The surface this binder covers runs from a helix with exposed hydrophobic side chains, across aromatic residues and glycine-rich loops dotted with acidic groups, to another helical patch. It belongs to a Knr4/Smi1-like domain-containing protein from Streptomyces. The binder is a 69-residue miniprotein with two helices, the first of which makes most of the contacts.

Target sequence: MAPPSPLTVEEWRAFLDEHNTNIFESAYVRVAIEEGTPLMSPERWEAGWAGAQPASEEAIVAVEERLEVRLPPSYRNFLKVSNGWEYVGPVDLFPLESIGWFTDLDEGLIEAWAGPEYFEEYLAVLKRCVLIGQDDGGSGCWWLLHVDGAGEDGECTAYGWWAGSGEVPERYDDFAALVRREAKTFL

Starting binder: MNFLLKIYYLQYFLKQVKYIYFKFLLLLAYLKENKDASPEEIKEKIERFLEKVEKVDKRFQKVEEILFK

The predicted pose of the binder on its target:
Amino acid sequence: MAPPSPLTVEEWRAFLDEHNTNIFESAYVRVAIEEGTPLMSPERWEAGWAGAQPASEEAIVAVEERLEVRLPPSYRNFLKVSNGWEYVGPVDLFPLESIGWFTDLDEGLIEAWAGPEYFEEYLAVLKRCVLIGQDDGGSGCWWLLHVDGAGEDGECTAYGWWAGSGEVPERYDDFAALVRREAKTFL
Amino acid sequence: MNFLLKIYYLQYFLKQVKYIYFKFLLLLAYLKENKDASPEEIKEKIERFLEKVEKVDKRFQKVEEILFK
Repeated sequence: MAPPSPLTVEEWRAFLDEHNTNIFESAYVRVAIEEGTPLMSPERWEAGWAGAQPASEEAIVAVEERLEVRLPPSYRNFLKVSNGWEYVGPVDLFPLESIGWFTDLDEGLIEAWAGPEYFEEYLAVLKRCVLIGQDDGGSGCWWLLHVDGAGEDGECTAYGWWAGSGEVPERYDDFAALVRREAKTFL
Repeated sequence: MNFLLKIYYLQYFLKQVKYIYFKFLLLLAYLKENKDASPEEIKEKIERFLEKVEKVDKRFQKVEEILFK
């Protein structure tokens, strides 16, 4: 069994408090903002908190019903701490109200990749992904949950994808693994 | 080659260049503020920066092979 397990609500709270400190103490983030990069809304920057209010169980269930999926426990537990997040690695995580099927939210991108043979197996995967975050700066980084592959623990594969990199989506065992790896970047 | 993919490539490229530029500014600030640092510390900082540049360069070469062949 891999050492990283899905984060509980308490573990997410601790992780996000630490990540928030890392953002606001980062020399890289400070330089980027001073150079005019809009990494975070002015309200959150001034408040010193990159997160949002917790999502209710009712709000989570409503989205699951709308999308006809079950969201993995690690992602549900994150949402119970913060309904979205501005600046985690290369992306902002969407509030629950903004997540949806990747094909519904960015339909031209998947079709753009229909040509290369090495990408063919990922076309079907991407069509069954929920888009949960993207790069606010427009650099084409997407965070995705492949909801068809849930294991017995309810966790599904997560992907981080830089569409312009020429690379296939990078696979992570679950949402928590994706966040733990990528939160260290761009700091 | 698909025009949309070229747009995404340029956006990805600009993100990588901006990242390297900001890290370079941090390296310059470090050197200015740490003139008493040991040669070994300075060498390590420079080498870590150059490793980032090399990673970006390799990604560039790979993307060029995909998009422009």

All structures and binding changes here are computed predictions, not measurements. Each step mutates the working design, meaning the best binder so far.

Step 1. The binder's Tyr8, on the first helix, rests against target Leu109, Gly140, Trp142 and Ala163, while its Val63, on the second, meets target Ser165. Is Y8F+V63Q beneficial, detrimental or neutral?

Result: Strongly detrimental in the prediction, with no reliable binding pose. Losing the tyrosine hydroxyl or replacing a compact valine with a longer, polar glutamine could be responsible.

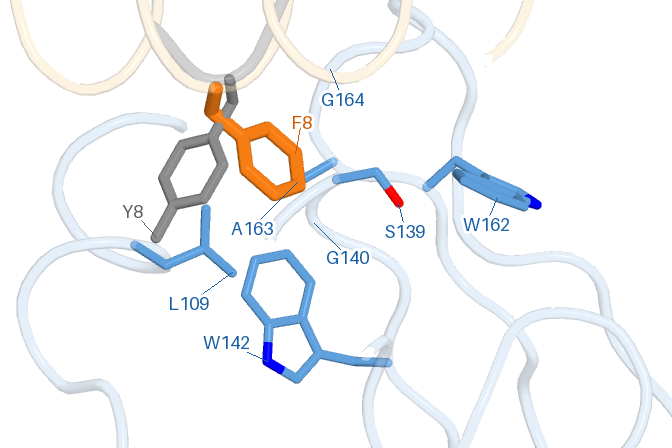
Y8F overlaid on the earlier pose near target Leu109, Gly140 and Trp142, with the old side chain gray, the new one orange and target residues blue. Only one of the repeated predictions is pictured each time, with dashes for its possible hydrogen bonds; a bond that most other predictions lack is treated as absent in the text.

Step 2. The binder's Tyr9 only grazes target Gly164, and its Lys52, on the second helix, makes no lasting contact. True or false: Y9F+K52F would cost some binding?

Result: False; predicted binding improves, and both mutations enter the working design. Phe9 settles against target Gly164, whose exposed backbone may suit a flat ring, while Phe52 has no consistent partner. Elsewhere, binder Tyr19 reaches target Trp162 and binder Tyr21 hydrogen-bonds to target Glu35, though binder Gln11 loses a hydrogen bond. Neither mutation can take sole credit.

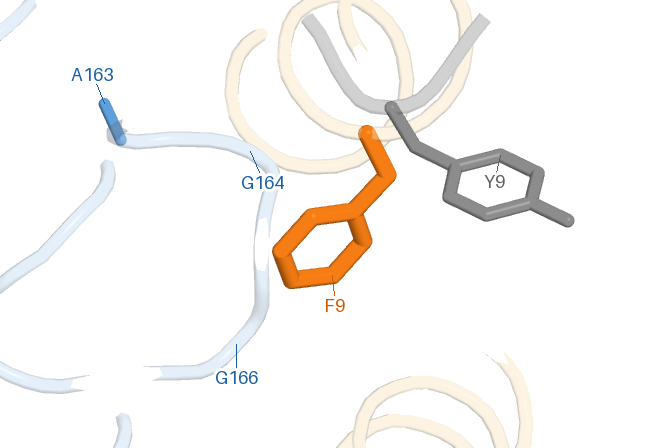
Y9F beside target Ala163, Gly164 and Gly166.

Step 3. Binder Tyr8 now hydrogen-bonds to target Asp106 and touches Leu109, while its neighbor Phe9 covers target Gly164. Does Y8S+F9R bind more tightly than the working design?

Result: No, it is predicted to bind far less tightly, and its placement is uncertain. Trading adjacent rings for a small polar group and a charged one probably removes useful packing.

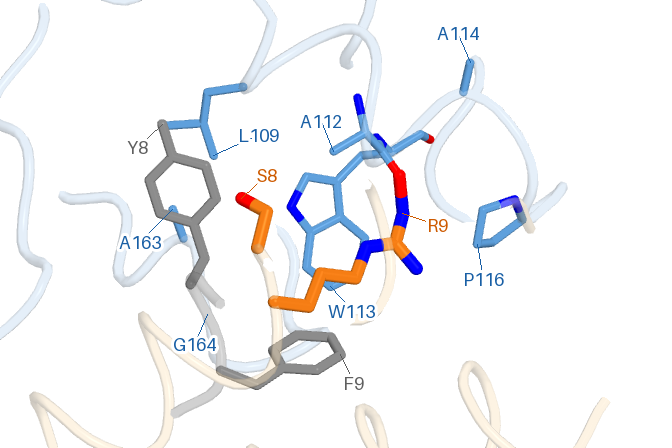
Y8S+F9R with target Leu109, Trp113 and Gly164.

Step 4. Asn2, in the binder's opening loop, touches target Ala112. Binder Tyr19 lies against target Trp162 and Phe186. Is binding worse or better with N2K+Y19R?

Result: Neither; predicted binding is about the same, and the working design stays. Lys2 lets go of the target, but Arg19 keeps both aromatic partners. Arginine's long stem and flat, charged tip can lie against rings, which may let it stand in for tyrosine.

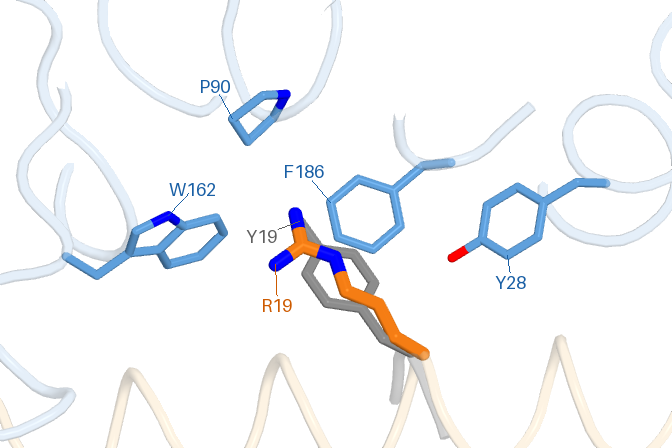
Y19R among target Tyr28, Pro90, Trp162 and Phe186.

Step 5. Binder Tyr12 sits against target Trp162, Gly164 and Ser165, and binder Phe22 against target Tyr28, Ala32, Glu35 and Thr37. How does Y12T+F22Y compare with the working design?

Result: It falls far short in predicted affinity, with no dependable pose. Threonine probably cannot cover the surface that Tyr12 does, although the added hydroxyl at position 22 could also interfere.

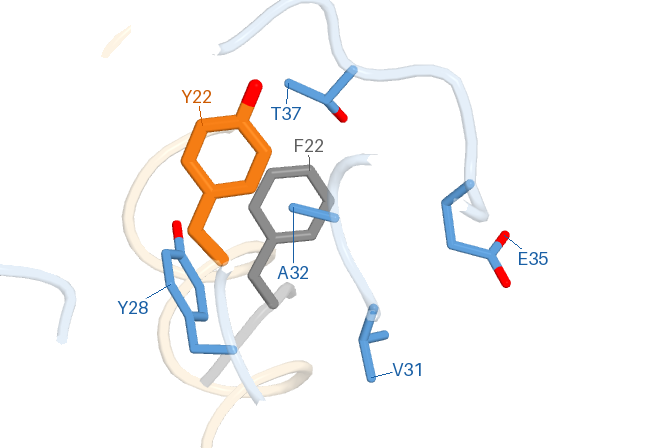
F22Y beside target Tyr28, Val31, Ala32 and Glu35.

Step 6. The binder's Tyr12 and Tyr19, two helical turns apart, both lean on target Trp162. What does Y12V+Y19F do to the interaction?

Result: It greatly loosens the modelled interaction, leaving the arrangement unresolved. Since position 19 can accept arginine, the likelier cause is the short, branched valine at 12, though this pair does not isolate it.

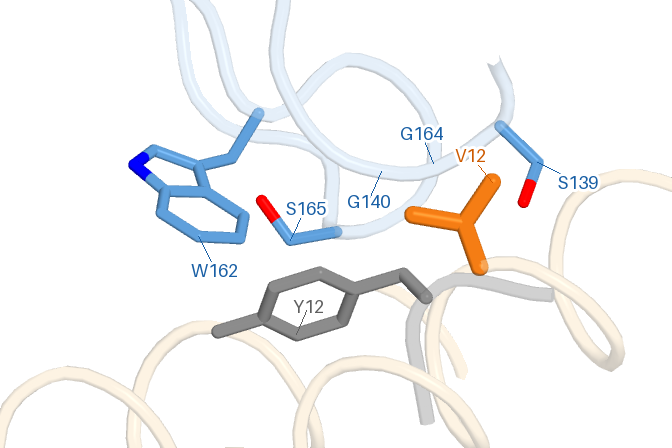
Y12V near target Trp162, Gly164 and Ser165.

Step 7. Arg59, on the binder's second helix, lies along target Ser165 and Glu167, while binder Tyr19 contacts target Trp162 and Phe186. Which label fits Y19M+R59A: beneficial, detrimental or neutral?

Result: Detrimental, by a wide computed margin, and no clear pose emerges. Methionine lacks the flat group that tyrosine and arginine share, and alanine may be too short to reach the target's loop.

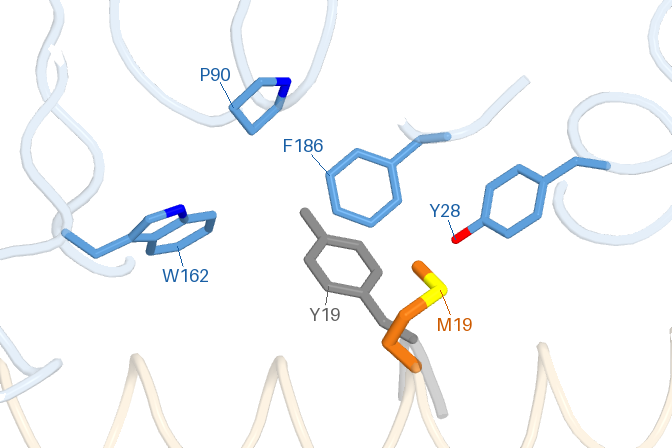
Y19M superimposed on the earlier pose, with target Trp162 and Phe186.

Step 8. Binder Tyr12 and Arg59 approach target Ser165 from different helices. True or false: Y12F+R59K would weaken binding?

Result: True, predicted binding drops sharply, and the binder cannot be placed reliably. The ring and the positive charge both survive, so the loss suggests that the tyrosine hydroxyl, arginine's particular shape, or both matter.

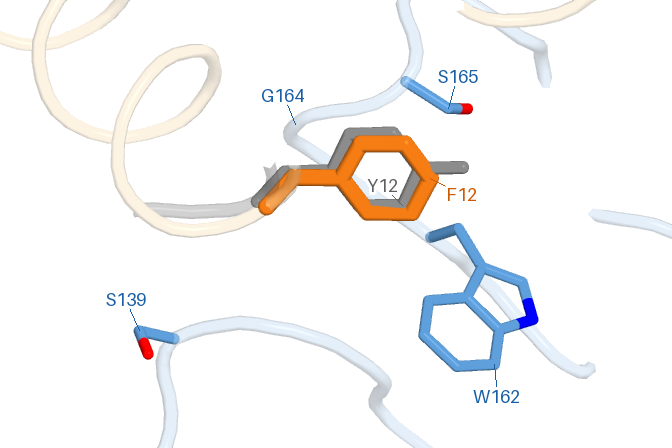
Y12F with target Ser139, Trp162, Gly164 and Ser165.

Step 9. Binder Lys62 hydrogen-bonds to the backbone of target Gly166, and binder Tyr19 rests on target Trp162 and Phe186. Does Y19E+K62N hold the target more tightly than the working design does?

Result: No, much less tightly in the model, with no settled pose. A negative glutamate is probably a poor partner for aromatic faces, and asparagine may not reach as far as the lysine does.

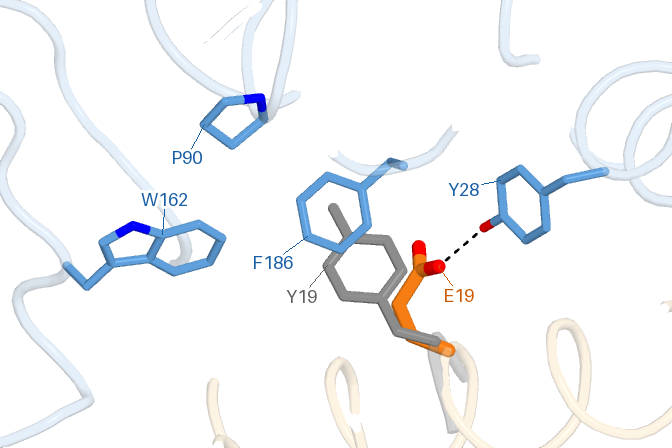
Y19E near target Tyr28, Trp162 and Phe186.

Step 10. Together, the binder's Arg59 and Lys62 contact the target loop from Ser165 to Glu167. Is binding worse or better with R59K+K62M?

Result: Far worse, as predicted binding goes, and the geometry is uncertain. Methionine cannot donate lysine's side-chain hydrogen bond and removes a positive charge near an acidic residue. R59K also appears in step 8, however, so either mutation may contribute.

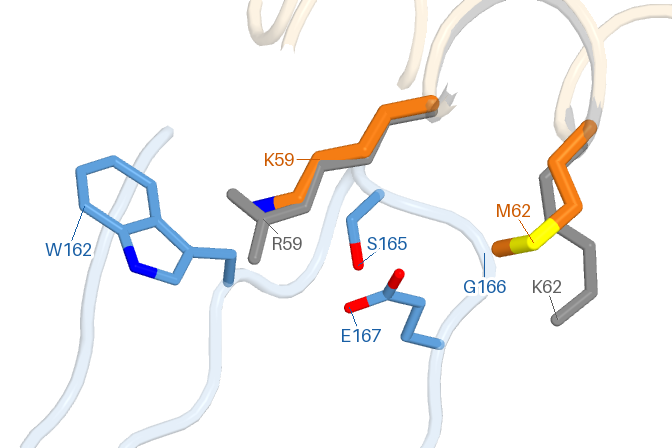
R59K+K62M along target Ser165, Gly166 and Glu167.

Step 11. Binder Leu5 nestles against target Ala112 and Trp113, whereas binder Phe13 just brushes target Gly164. How does L5Y+F13H measure up to the working design?

Result: Its computed affinity falls far below, without a trustworthy pose. Tyrosine may be too bulky for leucine's place, or the more polar histidine may disturb the binder's own packing.

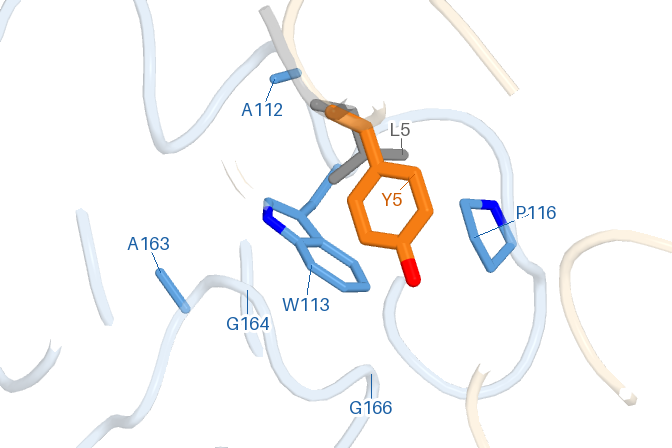
L5Y beside target Ala112, Trp113 and Pro116.

Step 12. Binder Leu26 touches Ala27 and Tyr28 on a target helix, and binder Val63 skims the target loop from Gly164 to Gly166. What happens to the interaction with L26M+V63T?

Result: It loosens greatly in the prediction, and no definite binding arrangement remains. Methionine is more flexible than leucine, and threonine more polar than valine, but the contacts do not explain so large a loss.

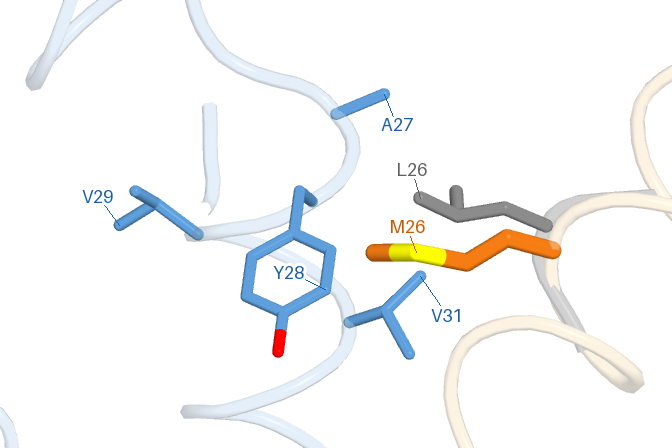
L26M overlaid on the earlier pose, near target Ala27, Tyr28 and Val31.

Step 13. Binder Leu25 lies against target Val31 and Glu35, and the adjacent Leu26 against target Ala27 and Tyr28. Would you call L25K+L26V beneficial, detrimental or neutral?

Result: Beneficial, with a large predicted gain, and both mutations join the working design. Lys25 keeps the contact with target Val31 and adds a salt bridge to Glu35, which loses its hydrogen bond with binder Tyr21. Val26 fits against target Ala27, Tyr28 and now Val31, and binder Lys23 gains a hydrogen bond to the backbone of target Thr185.

Lysine plausibly suits this mixed patch because it offers a greasy stem to the valine and a positive tip to the glutamate. The smaller residue at 26 may help the helices seat together, but the two effects cannot be separated.

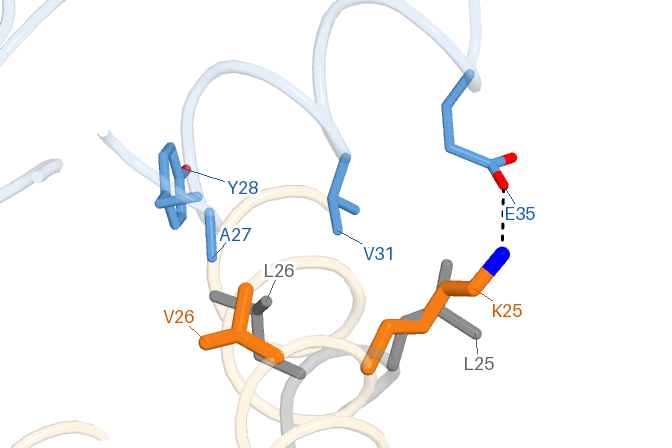
L25K+L26V with target Ala27, Tyr28, Val31 and Glu35.

Step 14. Binder Lys15 forms a salt bridge with target Asp135, hydrogen-bonds to the Asp136 backbone and touches Trp162. Binder Lys62 bonds to the backbone of target Gly166. True or false: K15Y+K62S would give up some binding?

Result: True, and the predicted loss is large. Tyr15 contacts target Gly138, Ser139, Trp162 and Phe186, while Ser62 has no stable partner. The ring's added packing apparently cannot make up for the polar interactions of the two lysines.

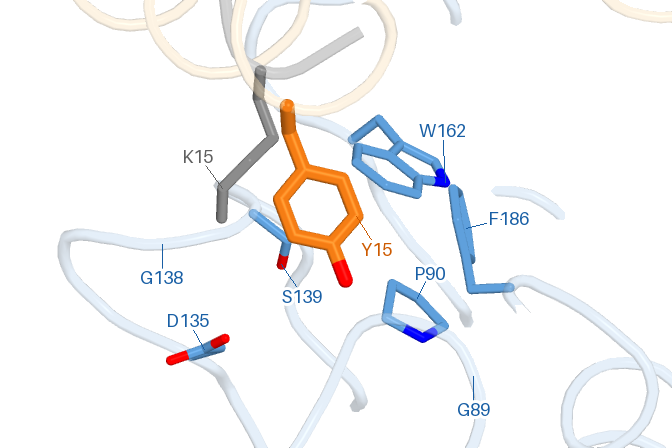
K15Y among target Asp135, Ser139, Trp162 and Phe186.

Step 15. Binder Tyr12 still covers target Trp162, Gly164 and Ser165. Binder Lys23 touches target Tyr28 and Phe186 and bonds to the Thr185 backbone. Is Y12R+K23E a tighter binder than the working design?

Result: No, it is expected to be far weaker, and its position is unresolved. Arginine may not replace tyrosine here as it does at 19, and glutamate at 23 cannot donate a hydrogen bond to a backbone carbonyl.

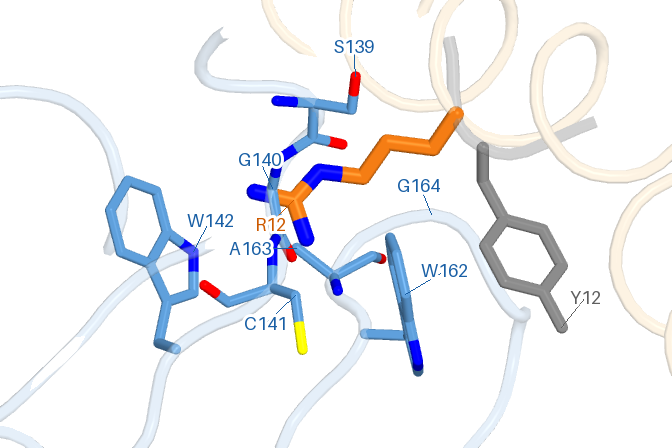
Y12R superimposed on the earlier pose, near target Ser139, Trp142, Trp162 and Gly164.

Step 16. Binder Phe9 rests on target Gly164, and Ile66, near the binder's end, meets target Tyr118 and Gly166. Does binding get worse or better with F9L+I66V?

Result: Much worse in the model, which finds no convincing pose. Both replacements are hydrophobic but smaller, suggesting that size or shape matters at one or both sites.

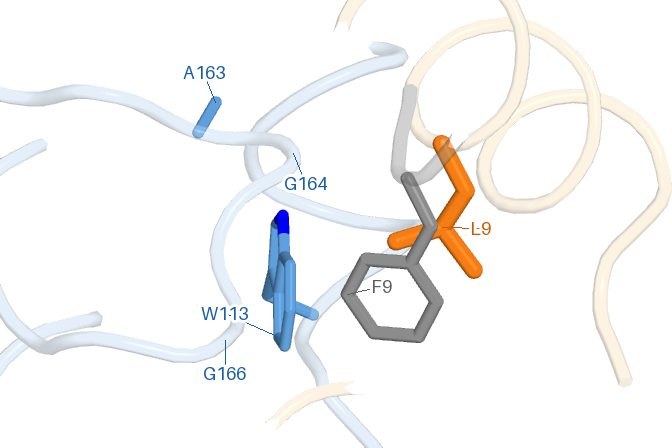
F9L with target Trp113, Ala163, Gly164 and Gly166.

Step 17. Binder Lys15 engages target Asp135 and Asp136, and one turn along, Tyr19 contacts target Trp162 and Phe186. How does K15N+Y19M compare with the working design?

Result: It falls well short, with a large drop in predicted affinity. Asn15 touches only target Ser139, and Met19 keeps only target Phe186. Binder Arg59 gains a salt bridge to target Glu167, but that seems insufficient to offset the lost charge pair at 15 and the reduced packing at 19.

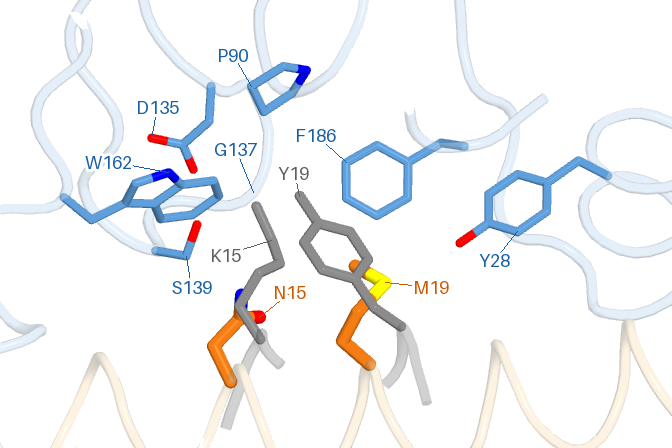
K15N+Y19M near target Asp135, Ser139, Trp162 and Phe186.

The best design overall is the one from step 13. It carries Y9F+L25K+L26V+K52F, has a confidently modelled interface and is predicted to bind far better than the starting binder.

Final sequence: MNFLLKIYFLQYFLKQVKYIYFKFKVLLAYLKENKDASPEEIKEKIERFLEFVEKVDKRFQKVEEILFK

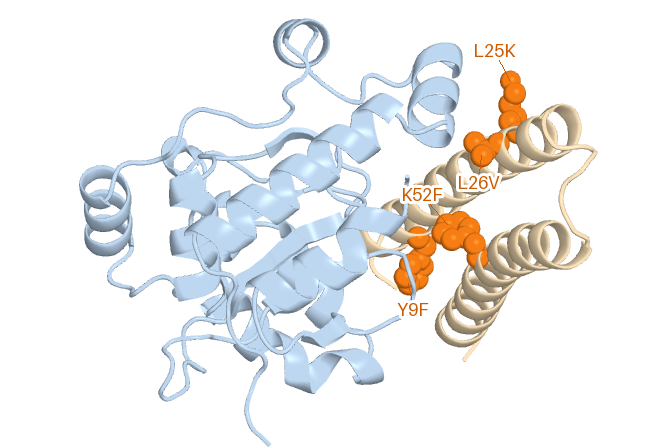
The whole final complex, with the target pale blue, the binder pale orange and side chains that differ from the start as orange spheres.

What does this target want? Because mutations come in pairs, preferences at single positions are inferences. Along the first helix, the predictions favor leucine at binder position 5 against target Ala112 and Trp113, then aromatic rings at 8, 9 and 12 against the tryptophans and glycine-rich loops. Position 19 appears to need a flat group, tyrosine or arginine, beside target Trp162 and Phe186. Farther along, binder Phe22 and a compact Val26 cover the target helix around Tyr28 and Val31.

The predictions also favor long, positive side chains around this packing: binder Lys15 for target Asp135, Lys25 for target Glu35, and Lys23 for the target's Thr185 backbone. On the second helix, Arg59, Lys62 and Ile66 support the target loop around Gly166, and Phe52 ends up against target Phe186.

The changes to avoid, on this computed evidence, are shrinking the rings at binder positions 8, 9 and 12, removing the lysines at 15 and 62, and placing glutamate at 19 or 23. Even conservative swaps deserve caution, since the pairs that turn Tyr8 or Tyr12 into phenylalanine, or Arg59 into lysine, all lose much of their predicted binding.